Mutational analysis of a minibinder against MGM101

A lone phenylalanine, set in a loop, marked the binding site on the fungal mitochondrial genome maintenance protein MGM101, among tyrosines, prolines and charged residues. The 64-residue binder approached it with two helices joined by a loop. All structures and binding effects described here were inferred by computation, not observed.

Target sequence: MPSPSPFVESLADNTSDAAVTDWSRSYHGLSSQPFAPEIAEILQAPLDPGDVEMKPDGIVYLPEIKYRRILNKAFGPGGWGLAPRSETNVGPKIVSREYALVCLGRLVAVARGEQEYFDPNGIPTATEGCKSNALMRCCKDIGVASELWDPRFIREFKAKNCVEVFVEHIPTKRKRKLWRRKDQKFEYPYKE

Starting binder: GKREIRAEIRRIYRILEKIQRKQDFLEFDFPSPPGPAVQRDLRAYNRQNRALVARVERLERLLQ

This is the structural model for those sequences.
Amino acid sequence: MPSPSPFVESLADNTSDAAVTDWSRSYHGLSSQPFAPEIAEILQAPLDPGDVEMKPDGIVYLPEIKYRRILNKAFGPGGWGLAPRSETNVGPKIVSREYALVCLGRLVAVARGEQEYFDPNGIPTATEGCKSNALMRCCKDIGVASELWDPRFIREFKAKNCVEVFVEHIPTKRKRKLWRRKDQKFEYPYKE
Amino acid sequence: GKREIRAEIRRIYRILEKIQRKQDFLEFDFPSPPGPAVQRDLRAYNRQNRALVARVERLERLLQ
């Protein structure tokens, strides 16, 4: 003679509502249709070379804020989100978590974000970096910054905009060669 | 004495080398673009570096 509790009935009433989608399990909208041509044009627009950065080790990248600006322009602020799809895993050297990129209510990509840490004091930083890494990996699937996976673009960008220079690490006086953009110069802790 | 000052300078250089390894880790040992959290940590290491270098410079003056 049990009757359902009001709590159980409330949960049942919410299970079919699209606004209550559980992105940890759902594939709602994946590949259902392309986005409108206007949105696609924004996502796939050629990068401004002035927005592209160079790590000292020679890796070319687009800063995370630029990914977010592109998504905001394409979908509107609040029109996209990055939802956790797993628990956070804290391994011996790496924090990772799976995330879903959702745009206009549809799943568009899933990626496991990863961020290494040096010692346990770095775990909070790595947790933030893990989410950032997942966002950028998800953006590959919708074409954002796709030039960065094209070796020809990388070679041309480096030849035109970058230099490798000899520097000294000021605190320790150790010397090495590092990459930078031509229109920048190294700041502390390096000097040219 | 001067022996103690030289020993302290050596200790400071060991700390600077440890900081450099952490900076190198953040800048070189993974391919991911640096996010705001990594940039914040690099700035904190640079503040530590500046303080330690200033201390070494003061200690080196005492050896003159």

Each mutant was compared with the parent sequence, meaning the best design up to that point. All mutations were in the binder.

Mutant 1. With p.Gln20Ser and p.Lys22Tyr, predicted affinity was lower. In the first helix, Gln20 had touched target His169 and hydrogen-bonded to Thr172, while Lys22 had met target Phe118 and Asp119. No reliable pose emerged, but serine's short reach or the loss of lysine's salt bridge may have been responsible.

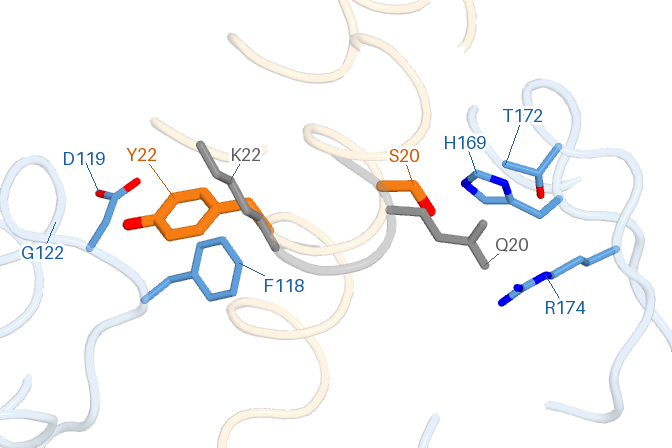
Mutations p.Gln20Ser and p.Lys22Tyr near target His169, Thr172, Phe118 and Asp119, with old side chains gray, new ones orange and target residues blue. Each close-up shows one of several predicted models, with close polar atoms joined by dashes; the text counts only contacts that most of the models share.

Mutant 2. The pair p.Asp24Ala and p.Ala37Glu was predicted to weaken binding. Asp24 had formed a salt bridge with target Arg176, and Ala37, in the second helix, had rested against target Thr125 and Glu128. The pose was uncertain, though a lost charge pair and repulsion between glutamates were both plausible costs.

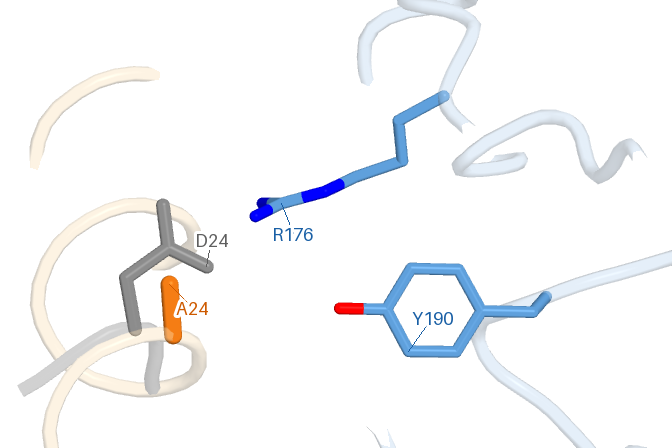
Mutation p.Asp24Ala, overlaid on the parent pose, with target Arg176 and Tyr190.

Mutant 3. Combining p.Leu16Phe and p.Arg40Phe gave much lower predicted affinity. Leu16 had lain against target Pro171, and Arg40 had paired with target Glu128. Phenylalanine could not replace that salt bridge and may have crowded the proline, but the mutant could not be placed with confidence.

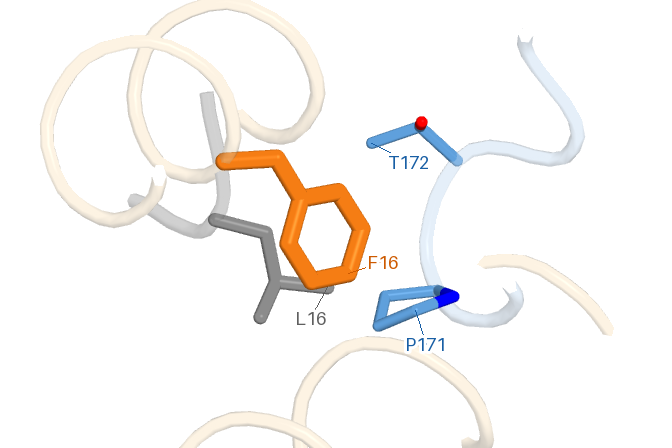
Mutation p.Leu16Phe beside target Pro171 and Thr172.

Mutant 4. On its own, p.Phe28Tyr was inferior by the score. Phe28, late in the first helix, had nestled among target Pro56, Asp57, Arg176 and Leu178. The added hydroxyl perhaps fitted poorly in this parent's arrangement, although no dependable pose was available to confirm it.

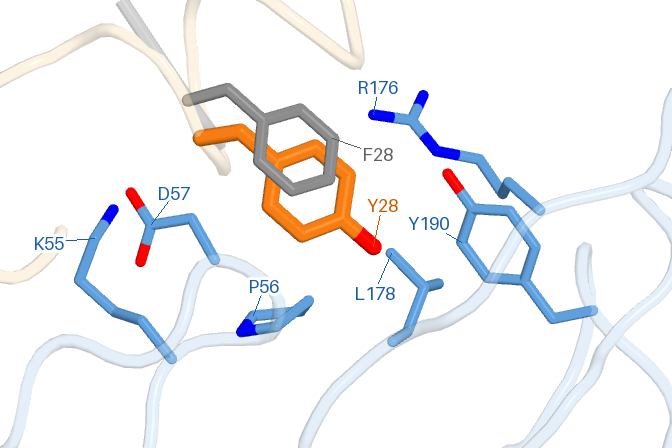
Mutation p.Phe28Tyr, overlaid on the parent pose, among target Pro56, Asp57, Arg176 and Leu178.

Mutant 5. Together, p.Leu16Thr, p.Pro31Tyr, p.Pro33Tyr and p.Asn49Ser were predicted to weaken binding. Leu16 and Asn49 had flanked target Pro171, Pro31 had grazed target Ile59, and Pro33 had contacted target Tyr61 and Met136. Removing two prolines may have loosened the loop, but the binding geometry remained unresolved.

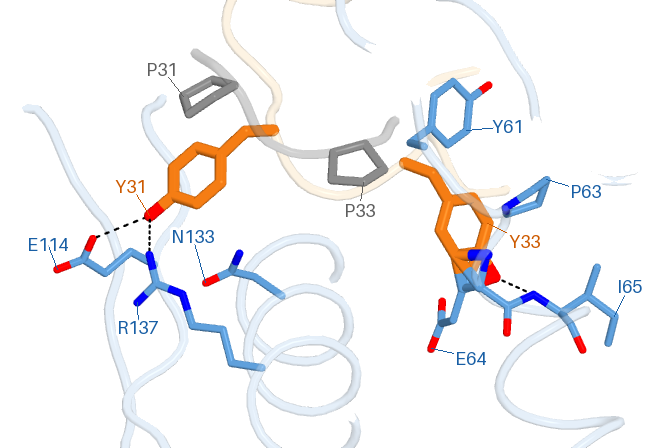
Mutations p.Pro31Tyr and p.Pro33Tyr near target Tyr61, Pro63, Glu64 and Asn133.

Mutant 6. Predicted affinity was lower with p.Pro34Trp. This loop proline had sat against target Lys55 and Tyr61. The model settled on no trustworthy pose, so poor accommodation of the bulky indole was only a conjecture.

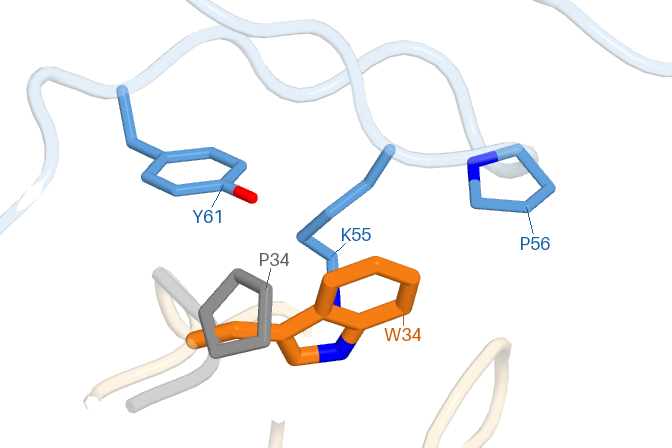
Mutation p.Pro34Trp beside target Lys55, Pro56 and Tyr61.

Mutant 7. The single mutation p.Phe30Tyr was predicted to strengthen binding greatly. In the loop, Phe30 had touched target Gln115, whereas Tyr30 also reached Thr125 as the pose shifted. Binder Gln20 exchanged its hydrogen bond to target Thr172 for one to Tyr190, which Asp24 also engaged, while Glu27 lost its backbone bond to target Lys55. A hydroxyl-tipped ring apparently suited this polar surface, and the mutant became the parent sequence.

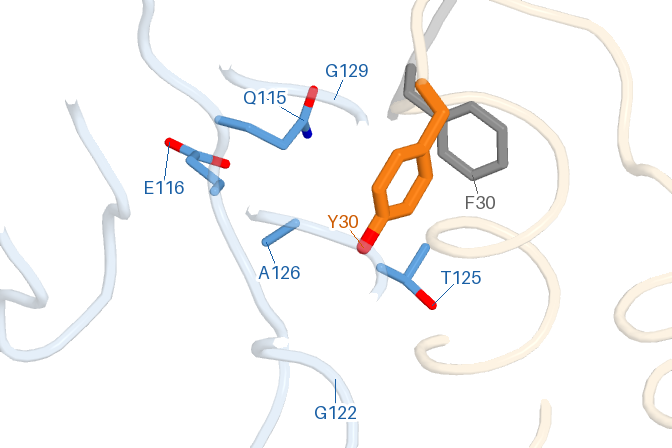
Mutation p.Phe30Tyr, with the old binder overlaid on the new pose, near target Gln115, Thr125, Ala126 and Gly129.

Mutant 8. The set p.Arg3Lys, p.Phe25His, p.Asn49Asp and p.Val53Glu was far inferior by the score. Position 3 stayed outside the interface. His25 gained a backbone partner in target Glu116 but lost Phe25's contact with Tyr117. Binder Asp49 and Glu53 remained against target Pro171, where charge was probably unwelcome despite a new hydrogen bond from Glu53 to target Tyr188. Binder Asp29 also came close to the like-charged target Glu116.

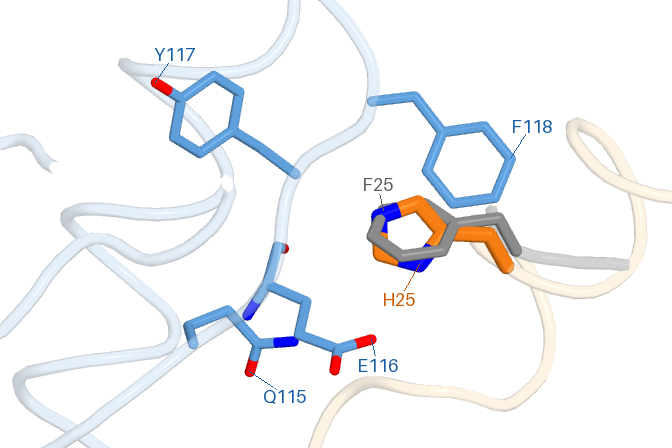
Mutation p.Phe25His beside target Glu116, Tyr117 and Phe118.

Mutant 9. With p.Glu17Asp, p.Glu27Met, p.Asp29Asn and p.Pro34Lys, predicted affinity was higher, and all four were carried forward. Asp17 preserved the salt bridge with target Arg174, and Asn29 the backbone hydrogen bond to target Gln115. Met27 met target Tyr190 where glutamate had lacked a stable partner, while position 34 had none before or after. The new nonpolar contact may have helped, but no mutation was tested alone.

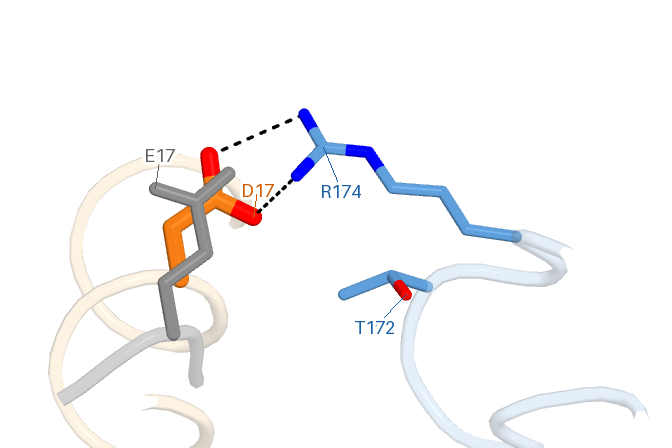
Mutation p.Glu17Asp beside target Thr172 and Arg174.

Mutant 10. Introducing p.Gln20Leu and p.Ser32Asp was predicted to strengthen binding, giving a new parent sequence. Leu20 stayed against target His169 but gave up the hydrogen bond to Tyr190. Ser32 had bonded through its backbone to target Tyr61, whereas Asp32 contacted Tyr61, Pro63 and Glu64 and hydrogen-bonded to the Glu64 backbone. Either this broader loop contact or leucine's nonpolar surface could have accounted for the gain.

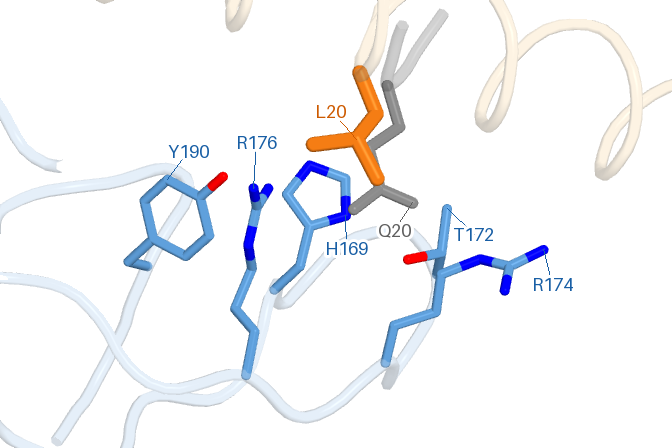
Mutation p.Gln20Leu near target His169, Thr172 and Tyr190.

Mutant 11. Predicted affinity was much lower with p.Asp17Pro, p.Tyr30Phe, p.Asp41Glu and p.Arg50Leu. Pro17 forfeited the salt bridge with target Arg174 and may have distorted the first helix. Phe30 retained the ring contacts but lost tyrosine's hydrogen bond to the backbone of target Ala126, consistent with mutant 7. Glu41 still bonded to target Thr125, and Leu50 still touched target Tyr188.

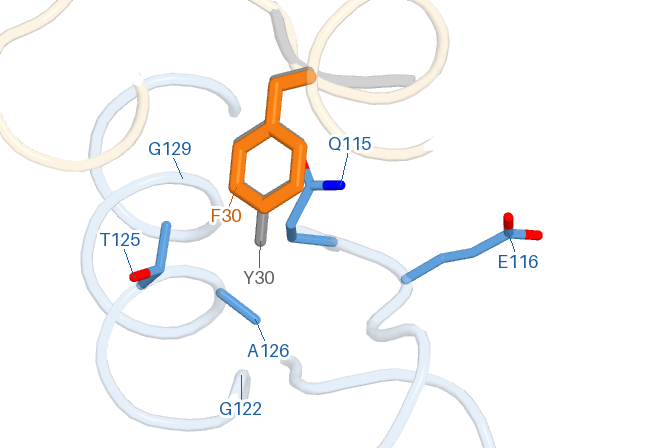
Mutation p.Tyr30Phe near target Gln115, Thr125, Ala126 and Gly129.

Mutant 12. The pair p.Leu26Ala and p.Asp41Phe was inferior by the score. Ala26 lost leucine's marginal contact with target Thr125. Phe41 only skimmed that threonine, to which Asp41 had hydrogen-bonded, and binder Ala37 and Arg40 also disengaged from it. The second helix had probably lost a polar anchor.

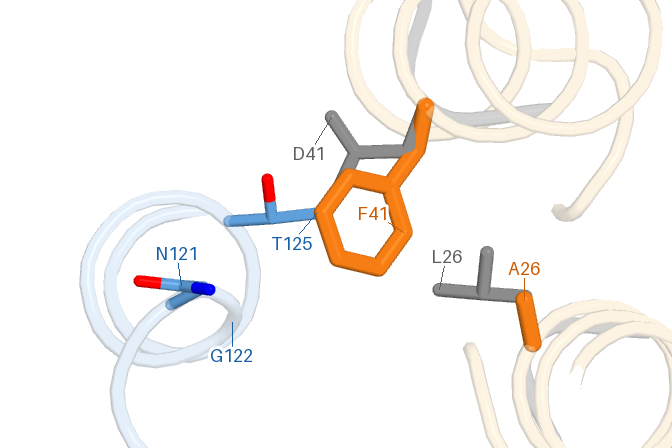
Mutations p.Asp41Phe and p.Leu26Ala near target Asn121, Gly122 and Thr125.

Mutant 13. Together, p.Arg21Tyr, p.Lys22Arg, p.Phe25Tyr and p.Phe28Tyr left predicted affinity about unchanged, and the parent was kept. Tyr21 met target Phe118 more fully, and Arg22 maintained the salt bridge with target Asp119. Tyr25 hydrogen-bonded to target Glu116 but left Tyr117, while Tyr28 added bonds to target Lys55 and Arg176. These extra bonds may merely have replaced bonds to water. The contrast with mutant 4 suggested that position 28 depended on context.

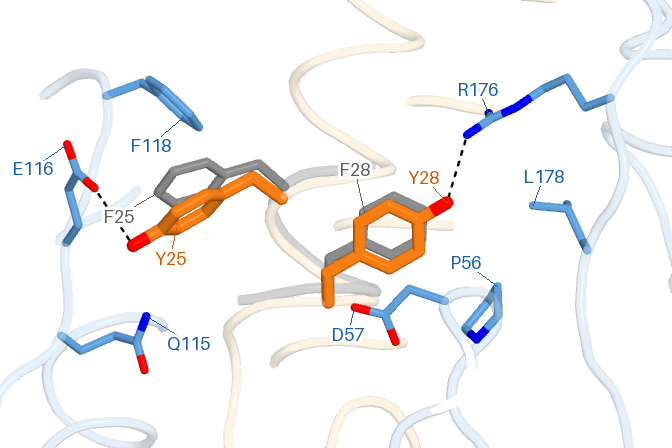
Mutations p.Phe28Tyr and p.Phe25Tyr near target Pro56, Asp57, Glu116, Phe118 and Arg176.

Mutant 14. By the score, p.Pro31Gln was comparable to the parent, which was retained. Pro31 had lain against target Ser132, Asn133 and Met136, whereas Gln31 kept Met136 and hydrogen-bonded to Asn133. That gain was perhaps offset by the loss of a salt bridge between binder Lys34 and target Glu53, and of Asn29's backbone bond to target Gln115.

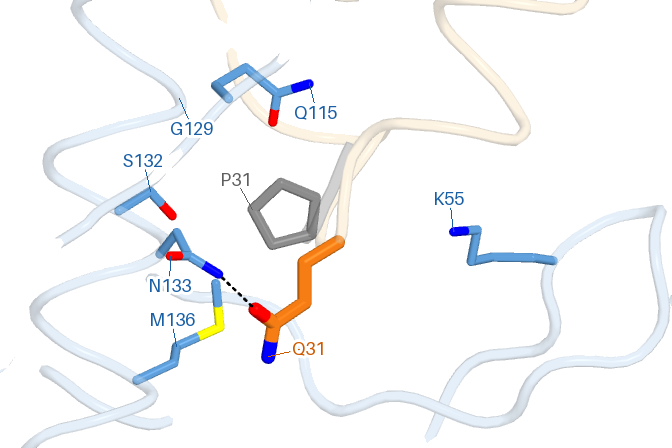
Mutation p.Pro31Gln beside target Ser132, Asn133 and Met136.

Mutant 15. The combination of p.Asp17Gln and p.Asp32Ser was predicted to weaken binding sharply. Neutral Gln17 touched target Thr172 instead of pairing with Arg174. Ser32 made only a backbone hydrogen bond to target Tyr61, abandoning Pro63 and Glu64, and binder Tyr30 lost its backbone bond to target Lys55. Both aspartates may have mattered, but their contributions were not separated.

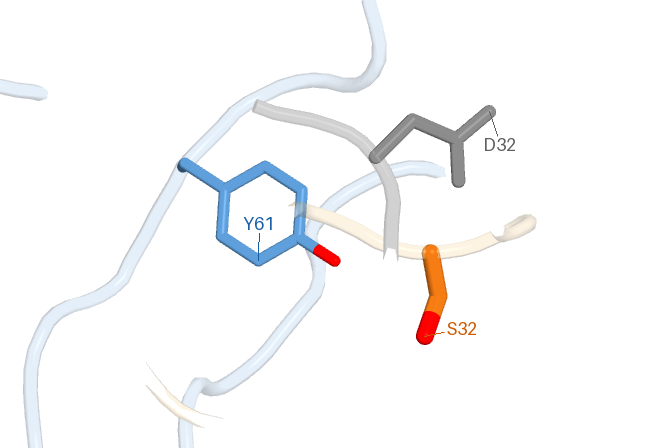
Mutation p.Asp32Ser, with the old binder overlaid on the new pose, beside target Tyr61.

Mutant 16. With p.Leu16Ile, p.Phe25Ile, p.Asp41Ala and p.Arg50Phe, predicted affinity was lower. Ile16 and Phe50 only brushed target Pro171 and Tyr188, respectively, which their predecessors had contacted well. Ile25 lost target Tyr117, and Ala41 could not hydrogen-bond to target Thr125. Several small losses probably accumulated.

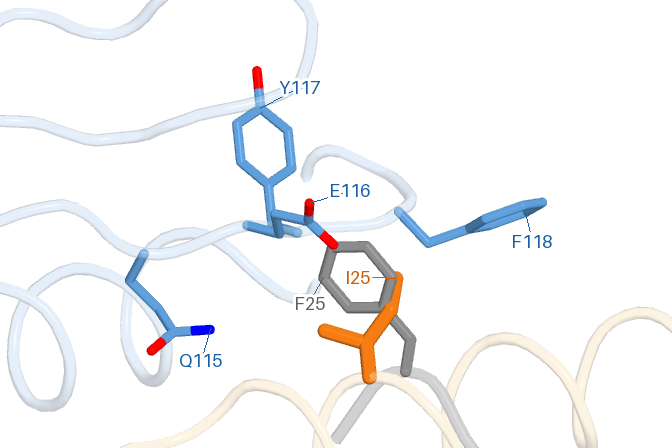
Mutation p.Phe25Ile beside target Glu116, Tyr117 and Phe118.

Mutant 17. The pair p.Phe25Met and p.Asn29Asp had little effect on predicted binding and was not adopted. Met25 reproduced phenylalanine's contacts with target Glu116, Tyr117 and Phe118, suggesting that an aromatic ring was dispensable. Asp29 lost hydrogen bonds to target Gln115 and Glu116 and brought like charges together, yet no net penalty appeared, which the contacts did not explain.

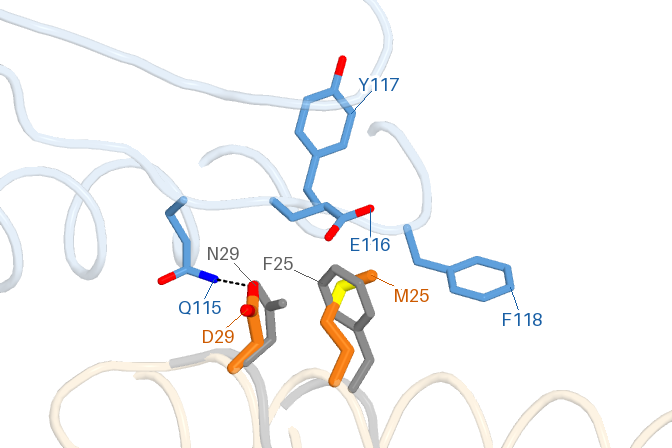
Mutations p.Phe25Met and p.Asn29Asp near target Gln115, Glu116, Tyr117 and Phe118.

Mutant 10 was the best design overall, with a confidently modelled interface and much higher predicted affinity than the starting binder. It carried p.Glu17Asp, p.Gln20Leu, p.Glu27Met, p.Asp29Asn, p.Phe30Tyr, p.Ser32Asp and p.Pro34Lys.

Final binder: GKREIRAEIRRIYRILDKILRKQDFLMFNYPDPKGPAVQRDLRAYNRQNRALVARVERLERLLQ

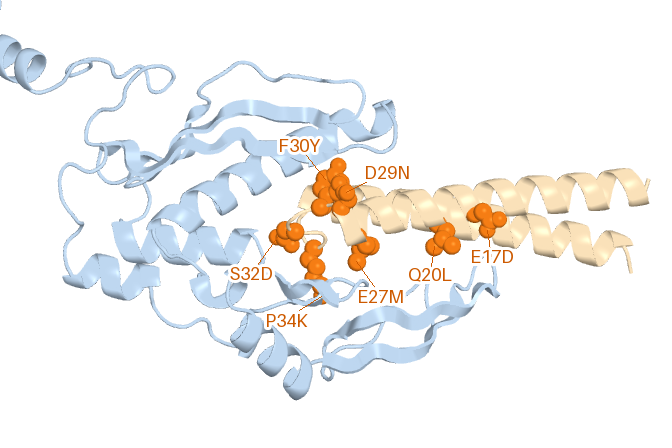
The final complex, with the target pale blue, the binder pale orange and side chains differing from the start as orange spheres.

The predictions most clearly favored tyrosine at binder position 30, with its ring against target Gln115 and Thr125 and its hydroxyl reaching the Ala126 backbone. Other preferences rested largely on combined mutations. They included aspartate at 32 beside target Tyr61 and Glu64, acids at 17 and 24 for target Arg174 and Arg176, a base at 22 for target Asp119, and aspartate at 41 for target Thr125. Nonpolar side chains were favored at 16 and 53 against target Pro171, at 20 against His169, and at 27 and 28 against Pro56. Phenylalanine or methionine at 25 covered target Phe118 and its neighbors.

The predictions disfavored tryptophan at 34 and, less certainly, acids facing target Pro171 or Glu128, proline within the first helix, and phenylalanine at 16, 40 or 41. Additional hydrogen bonds did not by themselves ensure higher predicted affinity.